# Designing a minibinder against ribose 5-phosphate isomerase B

The binder covers a patch of helices and neighbouring loops on ribose 5-phosphate isomerase B from the Parcubacteria group. The surface mixes greasy side chains with polar and charged ones, and the 72-residue minibinder meets it with two helices.

Target sequence: MTNSVIYLGADHAGFQLKERIKLMLTHEGFVVHDMGNTAFEQTDDYPDFAKLVGEKVAKGRLARGILVCGSGVGMSMAANKVKGVRAVLAYSEAIARAAVEHNSANVLCLGQSYIDMKAAEGVVRAFLDEKPSIEARHKRRVKKMKSLEVC

Starting binder sequence: HLSFEERMDPIFDVFERRPKAAKAEAAAREAAAGGPNPEIEAELMRGLEADNEELLRAIRQLVEEDEEERRQ

Here is the predicted structure of the unmutated complex.
Amino acid sequence: MTNSVIYLGADHAGFQLKERIKLMLTHEGFVVHDMGNTAFEQTDDYPDFAKLVGEKVAKGRLARGILVCGSGVGMSMAANKVKGVRAVLAYSEAIARAAVEHNSANVLCLGQSYIDMKAAEGVVRAFLDEKPSIEARHKRRVKKMKSLEVC
Amino acid sequence: HLSFEERMDPIFDVFERRPKAAKAEAAAREAAAGGPNPEIEAELMRGLEADNEELLRAIRQLVEEDEEERRQ
Repeated sequence: MTNSVIYLGADHAGFQLKERIKLMLTHEGFVVHDMGNTAFEQTDDYPDFAKLVGEKVAKGRLARGILVCGSGVGMSMAANKVKGVRAVLAYSEAIARAAVEHNSANVLCLGQSYIDMKAAEGVVRAFLDEKPSIEARHKRRVKKMKSLEVC
Repeated sequence: HLSFEERMDPIFDVFERRPKAAKAEAAAREAAAGGPNPEIEAELMRGLEADNEELLRAIRQLVEEDEEERRQ
């Protein structure tokens, strides 16, 4: 396989941006699994998608997740409660790259209401293109972060 | 001819702008009516649902056209 496996999720407030990201990544040859919603459903709840995507990402050695809601804030909080998930809410390419490089972020969260869809494509590409640092200080800090997941 | 991305962009531009306009109009109607109104909210939600169904149809058409062009 030439590209990473990507898990997507969005509630109703992020539905359109999620569909745009899905099209972009699928056309570029990524293996994309859309965890929902796949139709607009106003009464859906964002933590359900954070859980579905987060559990898949936590199991996959090279899997990445992208989660979209209205602001991305609650989605990132929910995703970070899933063991093994390191979610970043990022509105710039620089933040997305730093999150992957320094913090080994494996899930990107976006808010459809706070970013232009074209800019969101750039942030997604930055997130997927960047690789975690091998520096000991970053590895040590990620291990400490993981230890907070006791239970 | 236009690239896939150049065909994709206008579709999403329409469906980004239309819901924003609908929400702004609903808010103005509620302000004129003295505050939140369940009938205005229900109408807004039906419109947003229809817009997303139309978006999905436009996406299917884009993908089908792209696949056909690649076969030729």

Every structure and outcome here is computed, with no measured affinity behind it. Each design mutates the current lead, initially the starting binder, and is compared with it.

## Design 1

What happens when binder Glu16, in helix 1, is changed to Gly?

Prediction: The design scores level with the current lead and is not kept. Glu16 rests against target Met117 but also puts its negative charge near target Asp116. Gly gives up both and only grazes target Gln16, while binder Met45 gains contact with target Phe40. Lost packing and relieved repulsion may cancel.

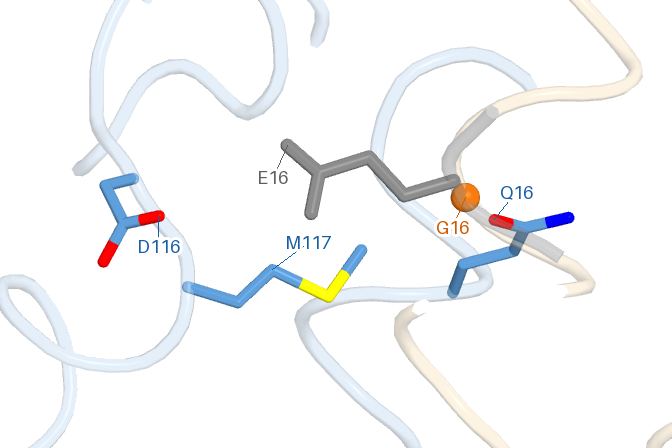
Binder Glu16 to Gly near target Gln16, Asp116 and Met117, with the old side chain gray, the new residue orange and the target's residues blue. Only one of the repeated predictions is pictured each time, with dashes for its possible hydrogen bonds; only those that persist from model to model count as bonds in the text.

## Design 2

How does the binder respond to Glu49 to Arg in helix 2?

Prediction: Predicted affinity is about the same, so the lead stands. Glu49 lies against target Phe40, whereas Arg only brushes target Gln42. Reversing the charge creates no salt bridge, and the old contact appears dispensable.

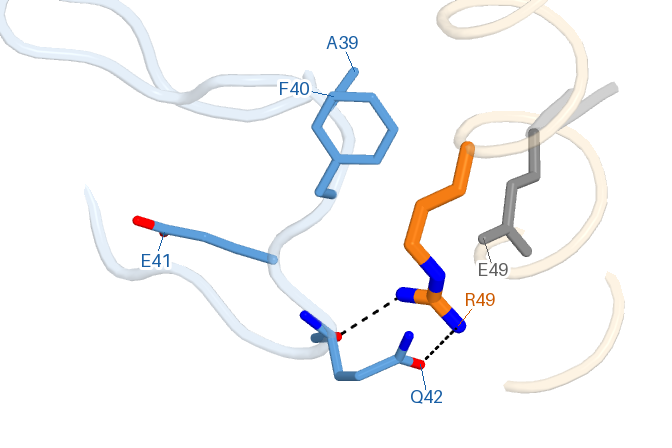
Binder Glu49 to Arg beside target Phe40, Glu41 and Gln42.

## Design 3

What is the effect of binder Phe12 to Leu in helix 1?

Prediction: This design scores far below the lead and is dropped. Phe12 nestles among target Glu19, Arg20, Leu23 and Met117, where even the charged residues offer carbon stems to a flat ring. With Leu, the binder cannot be placed reliably. Being hydrophobic is apparently not enough; the ring's size and shape probably matter.

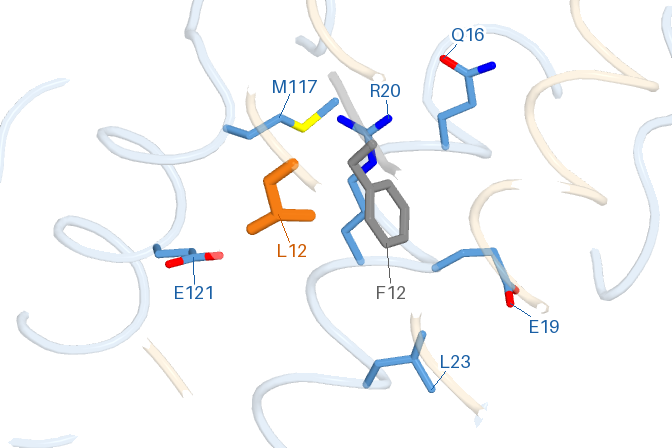
Binder Phe12 to Leu among target Glu19, Arg20, Leu23 and Met117.

## Design 4

What follows from binder Leu56 to Ser in helix 2?

Prediction: The mutation is predicted to be harmless, with no gain to carry forward. Leu56 touches target Phe15 and Glu19, while the small Ser just reaches target Phe15 and Ala39. Nearby, binder Ile59 picks up target Glu19, binder Met45 trades target Gln42 for His12, and binder Leu48 leaves target Phe40. This adjustment may make up for the missing leucine.

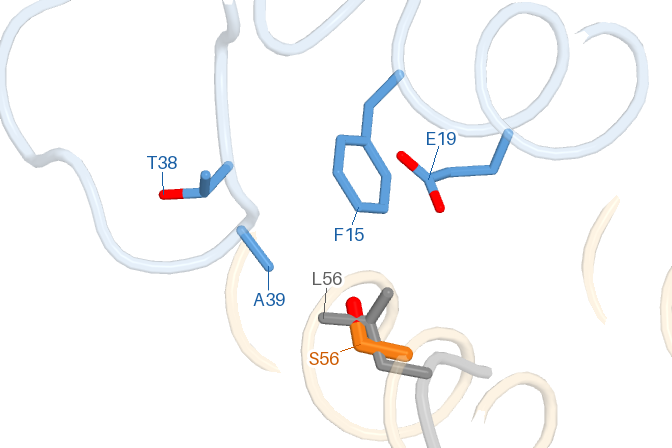
Binder Leu56 to Ser near target Phe15, Glu19 and Ala39.

## Design 5

How does binder Phe4 to Thr, near the start of helix 1, fare?

Prediction: Predicted affinity is much lower, and the lead is unchanged. Phe4 leans on target Leu23 and His27, a hydrophobic chain and a ring that both suit an aromatic partner. The Thr design has no dependable binding position, probably because a short, polar side chain cannot cover them.

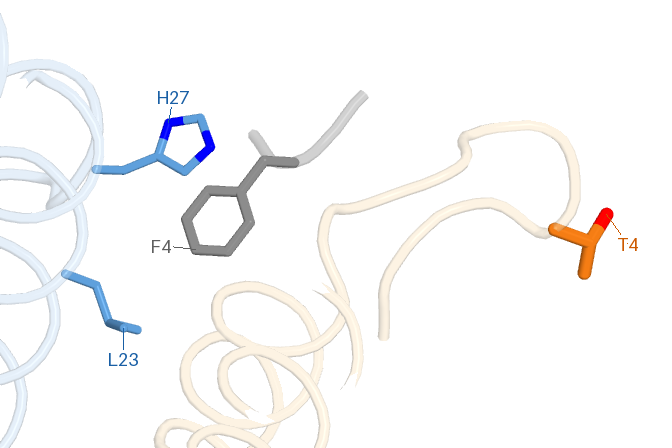
Binder Phe4 to Thr, laid onto the lead's pose, beside target Leu23 and His27.

## Design 6

What does binder Pro10 to Arg in helix 1 do?

Prediction: It scores above the lead and replaces it. Neither residue makes lasting contact with the target. Binder Met8 shifts from target Arg20 to Met24, and binder Phe12 loses target Leu23, but these changes do not clearly explain the gain. Proline lacks the backbone NH that a helix uses for hydrogen bonding, so Arg may give a more regular helix.

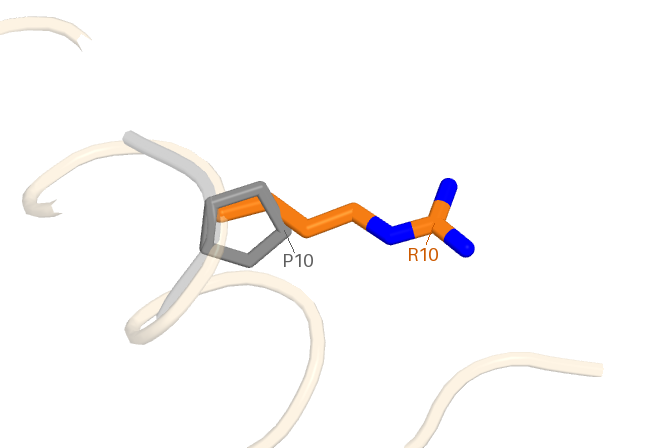
Binder Pro10 to Arg, with no target residue close enough to be drawn.

## Design 7

With Arg10 in place, what comes of binder Phe4 to Ser?

Prediction: The mutation is expected to hurt badly and is discarded. The ring that meets target Leu23 and His27 is gone, and the complex can no longer be modelled with confidence. Ser and Thr agree in suggesting that this position needs more than a small polar group.

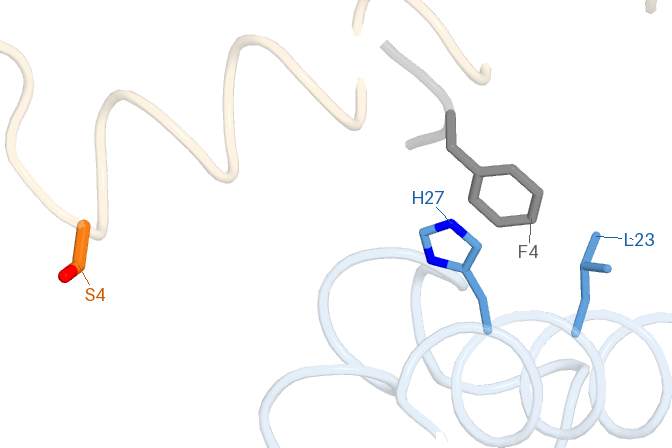
Binder Phe4 to Ser, laid onto the lead's pose, beside target Leu23 and His27.

## Design 8

Where does binder Glu41 to His, in helix 2, leave the design?

Prediction: It scores on a par with the lead, which stays. Binder Glu41 only skims target Gln42, and His makes no persistent contact. The position seems too peripheral for this swap to matter.

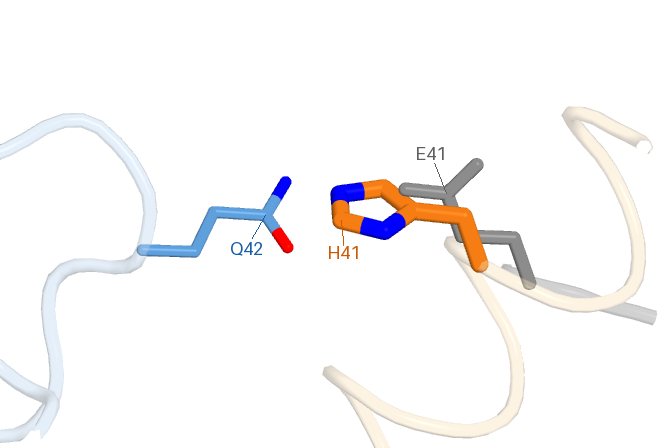
Binder Glu41 to His near target Gln42.

## Design 9

What results from binder Pro19 to Glu in helix 1?

Prediction: Predicted affinity is much higher, and this becomes the current lead. Pro19 hardly reaches target Gln16. Glu lies along that residue and hydrogen bonds to both it and target Gln112, its carboxylate being a natural partner for glutamine amides. These bonds probably contribute, and removing another proline may also steady the helix.

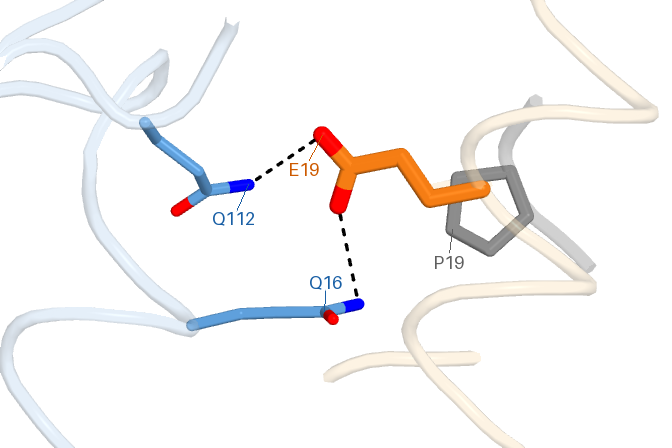
Binder Pro19 to Glu beside target Gln16 and Gln112.

## Design 10

How do the binder mutations Glu16 to Ile, Asn52 to Trp and Leu55 to Tyr fare together?

Prediction: The trio scores far below the lead and is set aside. Ile16 meets target Gln16 and Gln112, losing Glu16's backbone hydrogen bond to the former and its contact with target Met117. Trp52 spreads over target Phe15, Thr38, Ala39 and Phe40 but lacks Asn52's hydrogen bond to target Gln16. Tyr55 extends beyond target Gln16, which Leu touches, to Phe15 and Glu19, and bonds to the Gln16 backbone.

Elsewhere, binder Phe12 shifts and binder Asp9 loses its salt bridge to target Lys118. The added bulk may displace useful interactions, though no single mutation can be blamed.

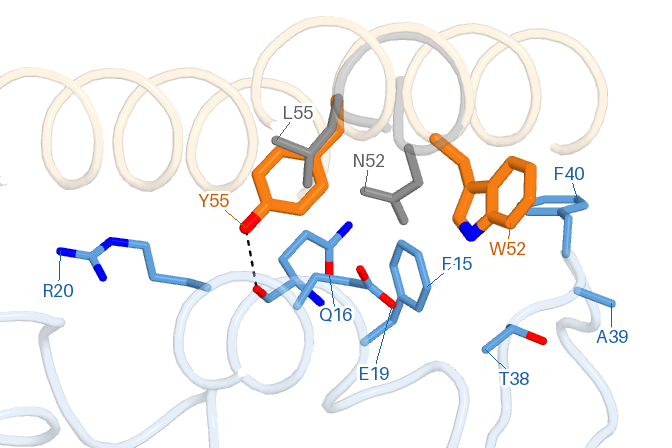
Binder Asn52 to Trp and Leu55 to Tyr near target Phe15, Gln16, Glu19 and Phe40.

## Design 11

What happens with binder Leu56 to Phe?

Prediction: This mutation is predicted to be very harmful, so Leu stays. Phe keeps the contacts with target Phe15 and Glu19 and adds Thr38, while binder Asp9 settles against target Lys118. The contacts alone do not explain the drop. Since Ser is tolerated here, a rigid ring may simply be too bulky.

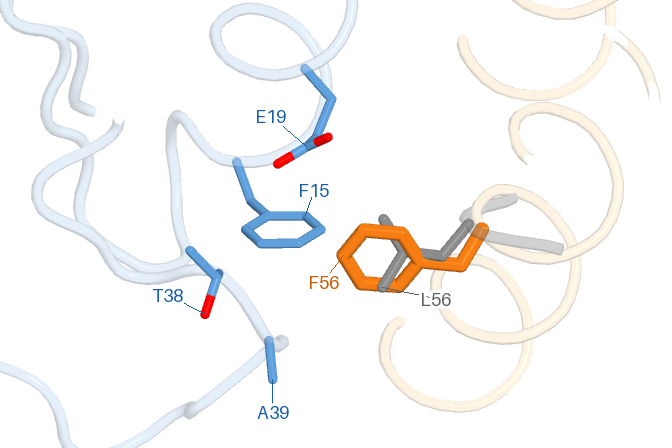
Binder Leu56 to Phe near target Phe15, Glu19 and Thr38.

## Design 12

How does binder Phe12 to Val compare with the lead?

Prediction: It scores far below and is not adopted. In the lead, Phe12 fits against target Glu19, Arg20 and Met117; with Val, no trustworthy complex emerges. Val is shorter even than Leu and presumably leaves the same space underfilled.

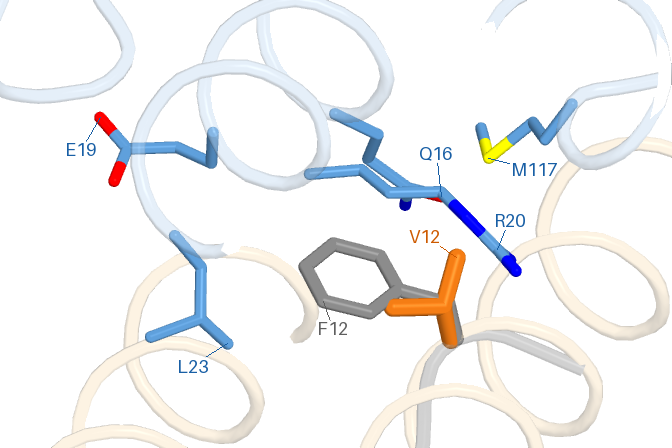
Binder Phe12 to Val, laid onto the lead's pose, among target Glu19, Arg20 and Met117.

## Design 13

What is the combined effect of Phe12 to Gln, Leu55 to Ser and Leu56 to Arg in the binder?

Prediction: Predicted affinity is far lower, and the lead holds. The binder's placement becomes uncertain once three hydrophobic residues turn polar: Phe12 by target Glu19, Arg20 and Met117, Leu55 by target Gln16, and Leu56 by target Phe15 and Glu19. Losing Phe12 could be enough, judging from designs 3 and 12, but the effects cannot be separated.

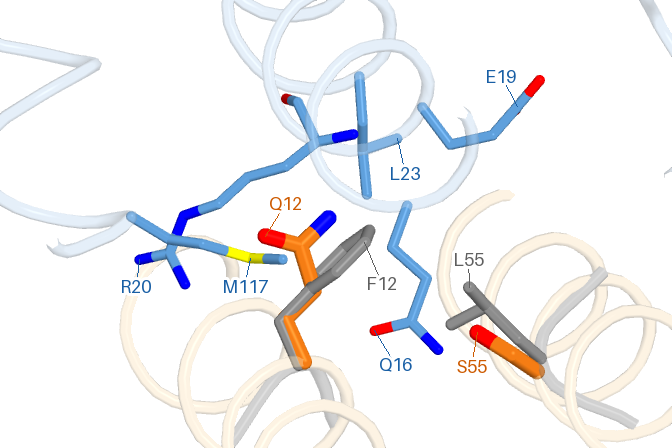
Binder Phe12 to Gln and Leu55 to Ser, laid onto the lead's pose, near target Gln16, Glu19, Arg20 and Met117.

## Design 14

What do Glu16 to Gly, Glu49 to Lys and Glu54 to Arg do to the binder together?

Prediction: The combination is expected to help, and all three enter the lead. Gly16 keeps the backbone hydrogen bond to target Gln16 while shedding the Met117 contact and the like charge near target Asp116. Lys49 still lies against target Phe40, and now bonds to its backbone and forms a salt bridge with target Glu41. Position 54 has no regular target contact before or after, and binder Glu19 loses its hydrogen bond to target Gln16.

Gly16 alone is neutral in design 1, and the neutral Arg49 of design 2 forms neither of lysine's bonds. Lys49 is therefore a plausible contributor, but no design isolates it.

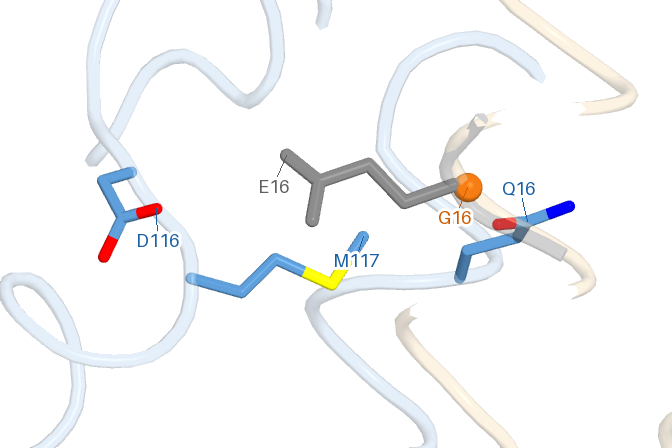
Binder Glu16 to Gly near target Gln16, Asp116 and Met117.

## Design 15

How does the binder take Asp9 to Pro, Phe15 to Val and Ile59 to Val?

Prediction: The set is expected to hurt severely and goes no further. In the lead, Asp9 forms salt bridges with target Arg20 and Lys118, binder Phe15 has a backbone hydrogen bond to target Gln16, and Ile59 touches target Leu23. The mutant's docking is too uncertain to read. Pro removes the charge and may kink helix 1, although either valine could also contribute.

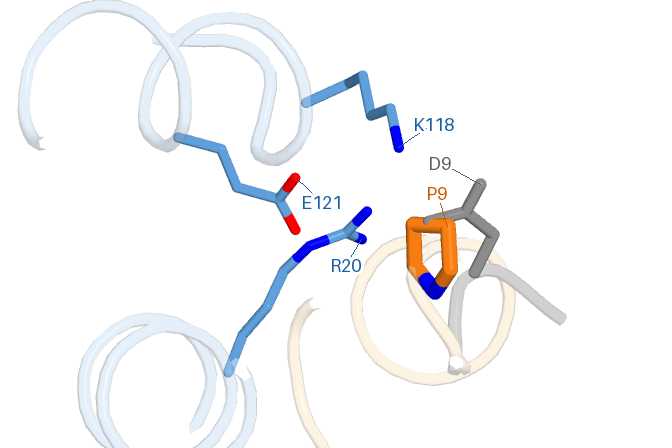
Binder Asp9 to Pro, laid onto the lead's pose, near target Arg20, Lys118 and Glu121.

## Design 16

What comes of binder Phe12 to Gln, Phe15 to Asn and Glu19 to Asn, all in helix 1?

Prediction: The design scores far below the lead, which is retained. No reliable complex is found. The mutations remove the ring beside target Arg20 and Met117, alter a residue that bonds to target Gln16, and shorten the side chain reaching target Gln112. The result fits a need for Phe12 without singling it out.

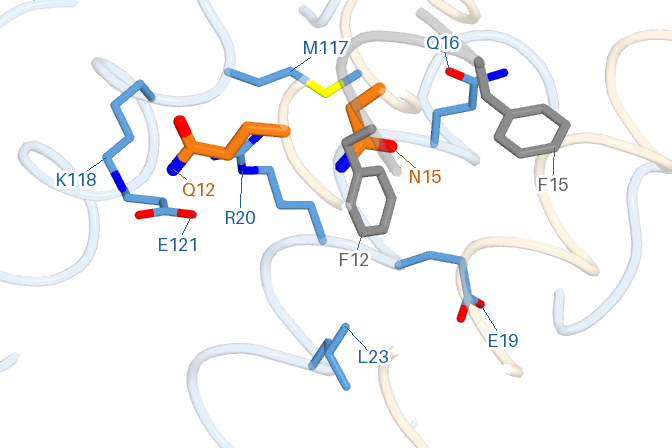
Binder Phe12 to Gln and Phe15 to Asn, laid onto the lead's pose, near target Gln16, Glu19, Arg20 and Met117.

## Design 17

What changes with binder Asn52 to Arg in helix 2?

Prediction: Predicted affinity is lower, so Asn remains. Both residues touch target Phe15 and Phe40, but only Asn hydrogen bonds to target Gln16. Binder Glu19 regains its bond to that glutamine, yet binder Lys49 loses its bonds to target Phe40 and Glu41. A compact amide seems to fit better than a long, positive side chain close to Lys49.

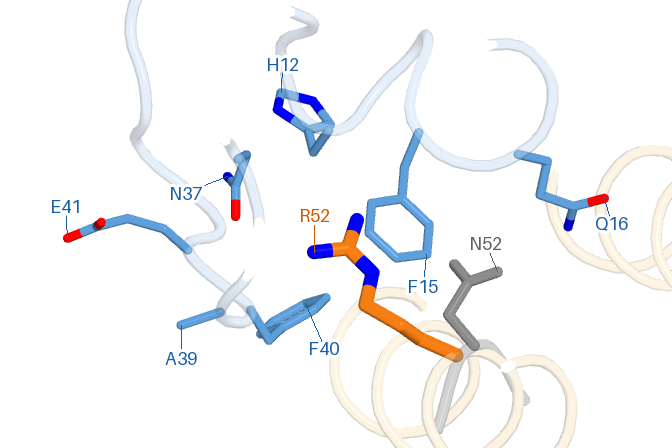
Binder Asn52 to Arg near target Phe15, Gln16, Phe40 and Glu41.

## Design 18

What is the result of binder Glu5 to Thr in helix 1?

Prediction: The mutation is predicted to be neutral and is not taken up. Glu5 forms a salt bridge with target Lys118 in the starting binder but has no stable contact in the current lead, so there is probably little to lose. Thr just grazes that lysine, and binder Asp66 drops its hydrogen bond to target His27 at no evident cost.

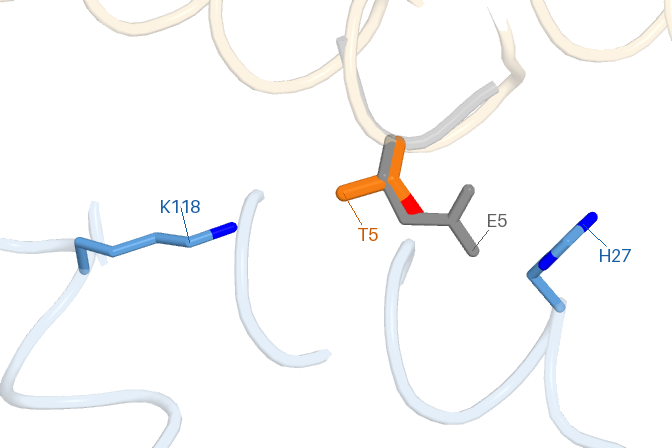
Binder Glu5 to Thr near target His27 and Lys118.

## The final binder and its target

Design 14 is the best overall, with a confidently modelled interface and a predicted affinity far higher than the starting binder's. It carries Pro10 to Arg, Glu16 to Gly, Pro19 to Glu, Glu49 to Lys and Glu54 to Arg.

Final binder sequence: HLSFEERMDRIFDVFGRREKAAKAEAAAREAAAGGPNPEIEAELMRGLKADNERLLRAIRQLVEEDEEERRQ

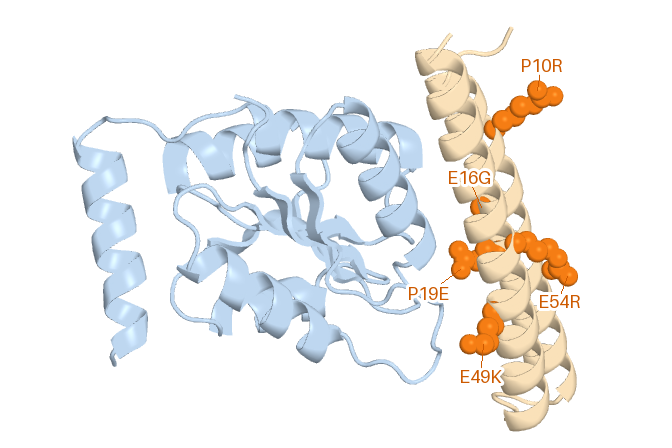
The final complex, with the target pale blue, the binder pale orange and side chains that differ from the start as orange spheres.

The predictions favor two aromatic anchors on binder helix 1: Phe4 against target Leu23 and His27, and Phe12 against target Glu19, Arg20 and Met117. Around them, they favor polar partners, with binder Glu19 reaching target Gln112 and a compact Asn52 bonding to target Gln16. Binder Asp9, paired with target Arg20 and Lys118, and binder Lys49, paired with target Glu41, match the local charges, though neither is tested alone.

The predictions argue against shrinking either anchor, keeping proline at binder position 10 or 19, or placing bulky side chains at 52 or 56, where touching more of the target does not bring higher predicted affinity.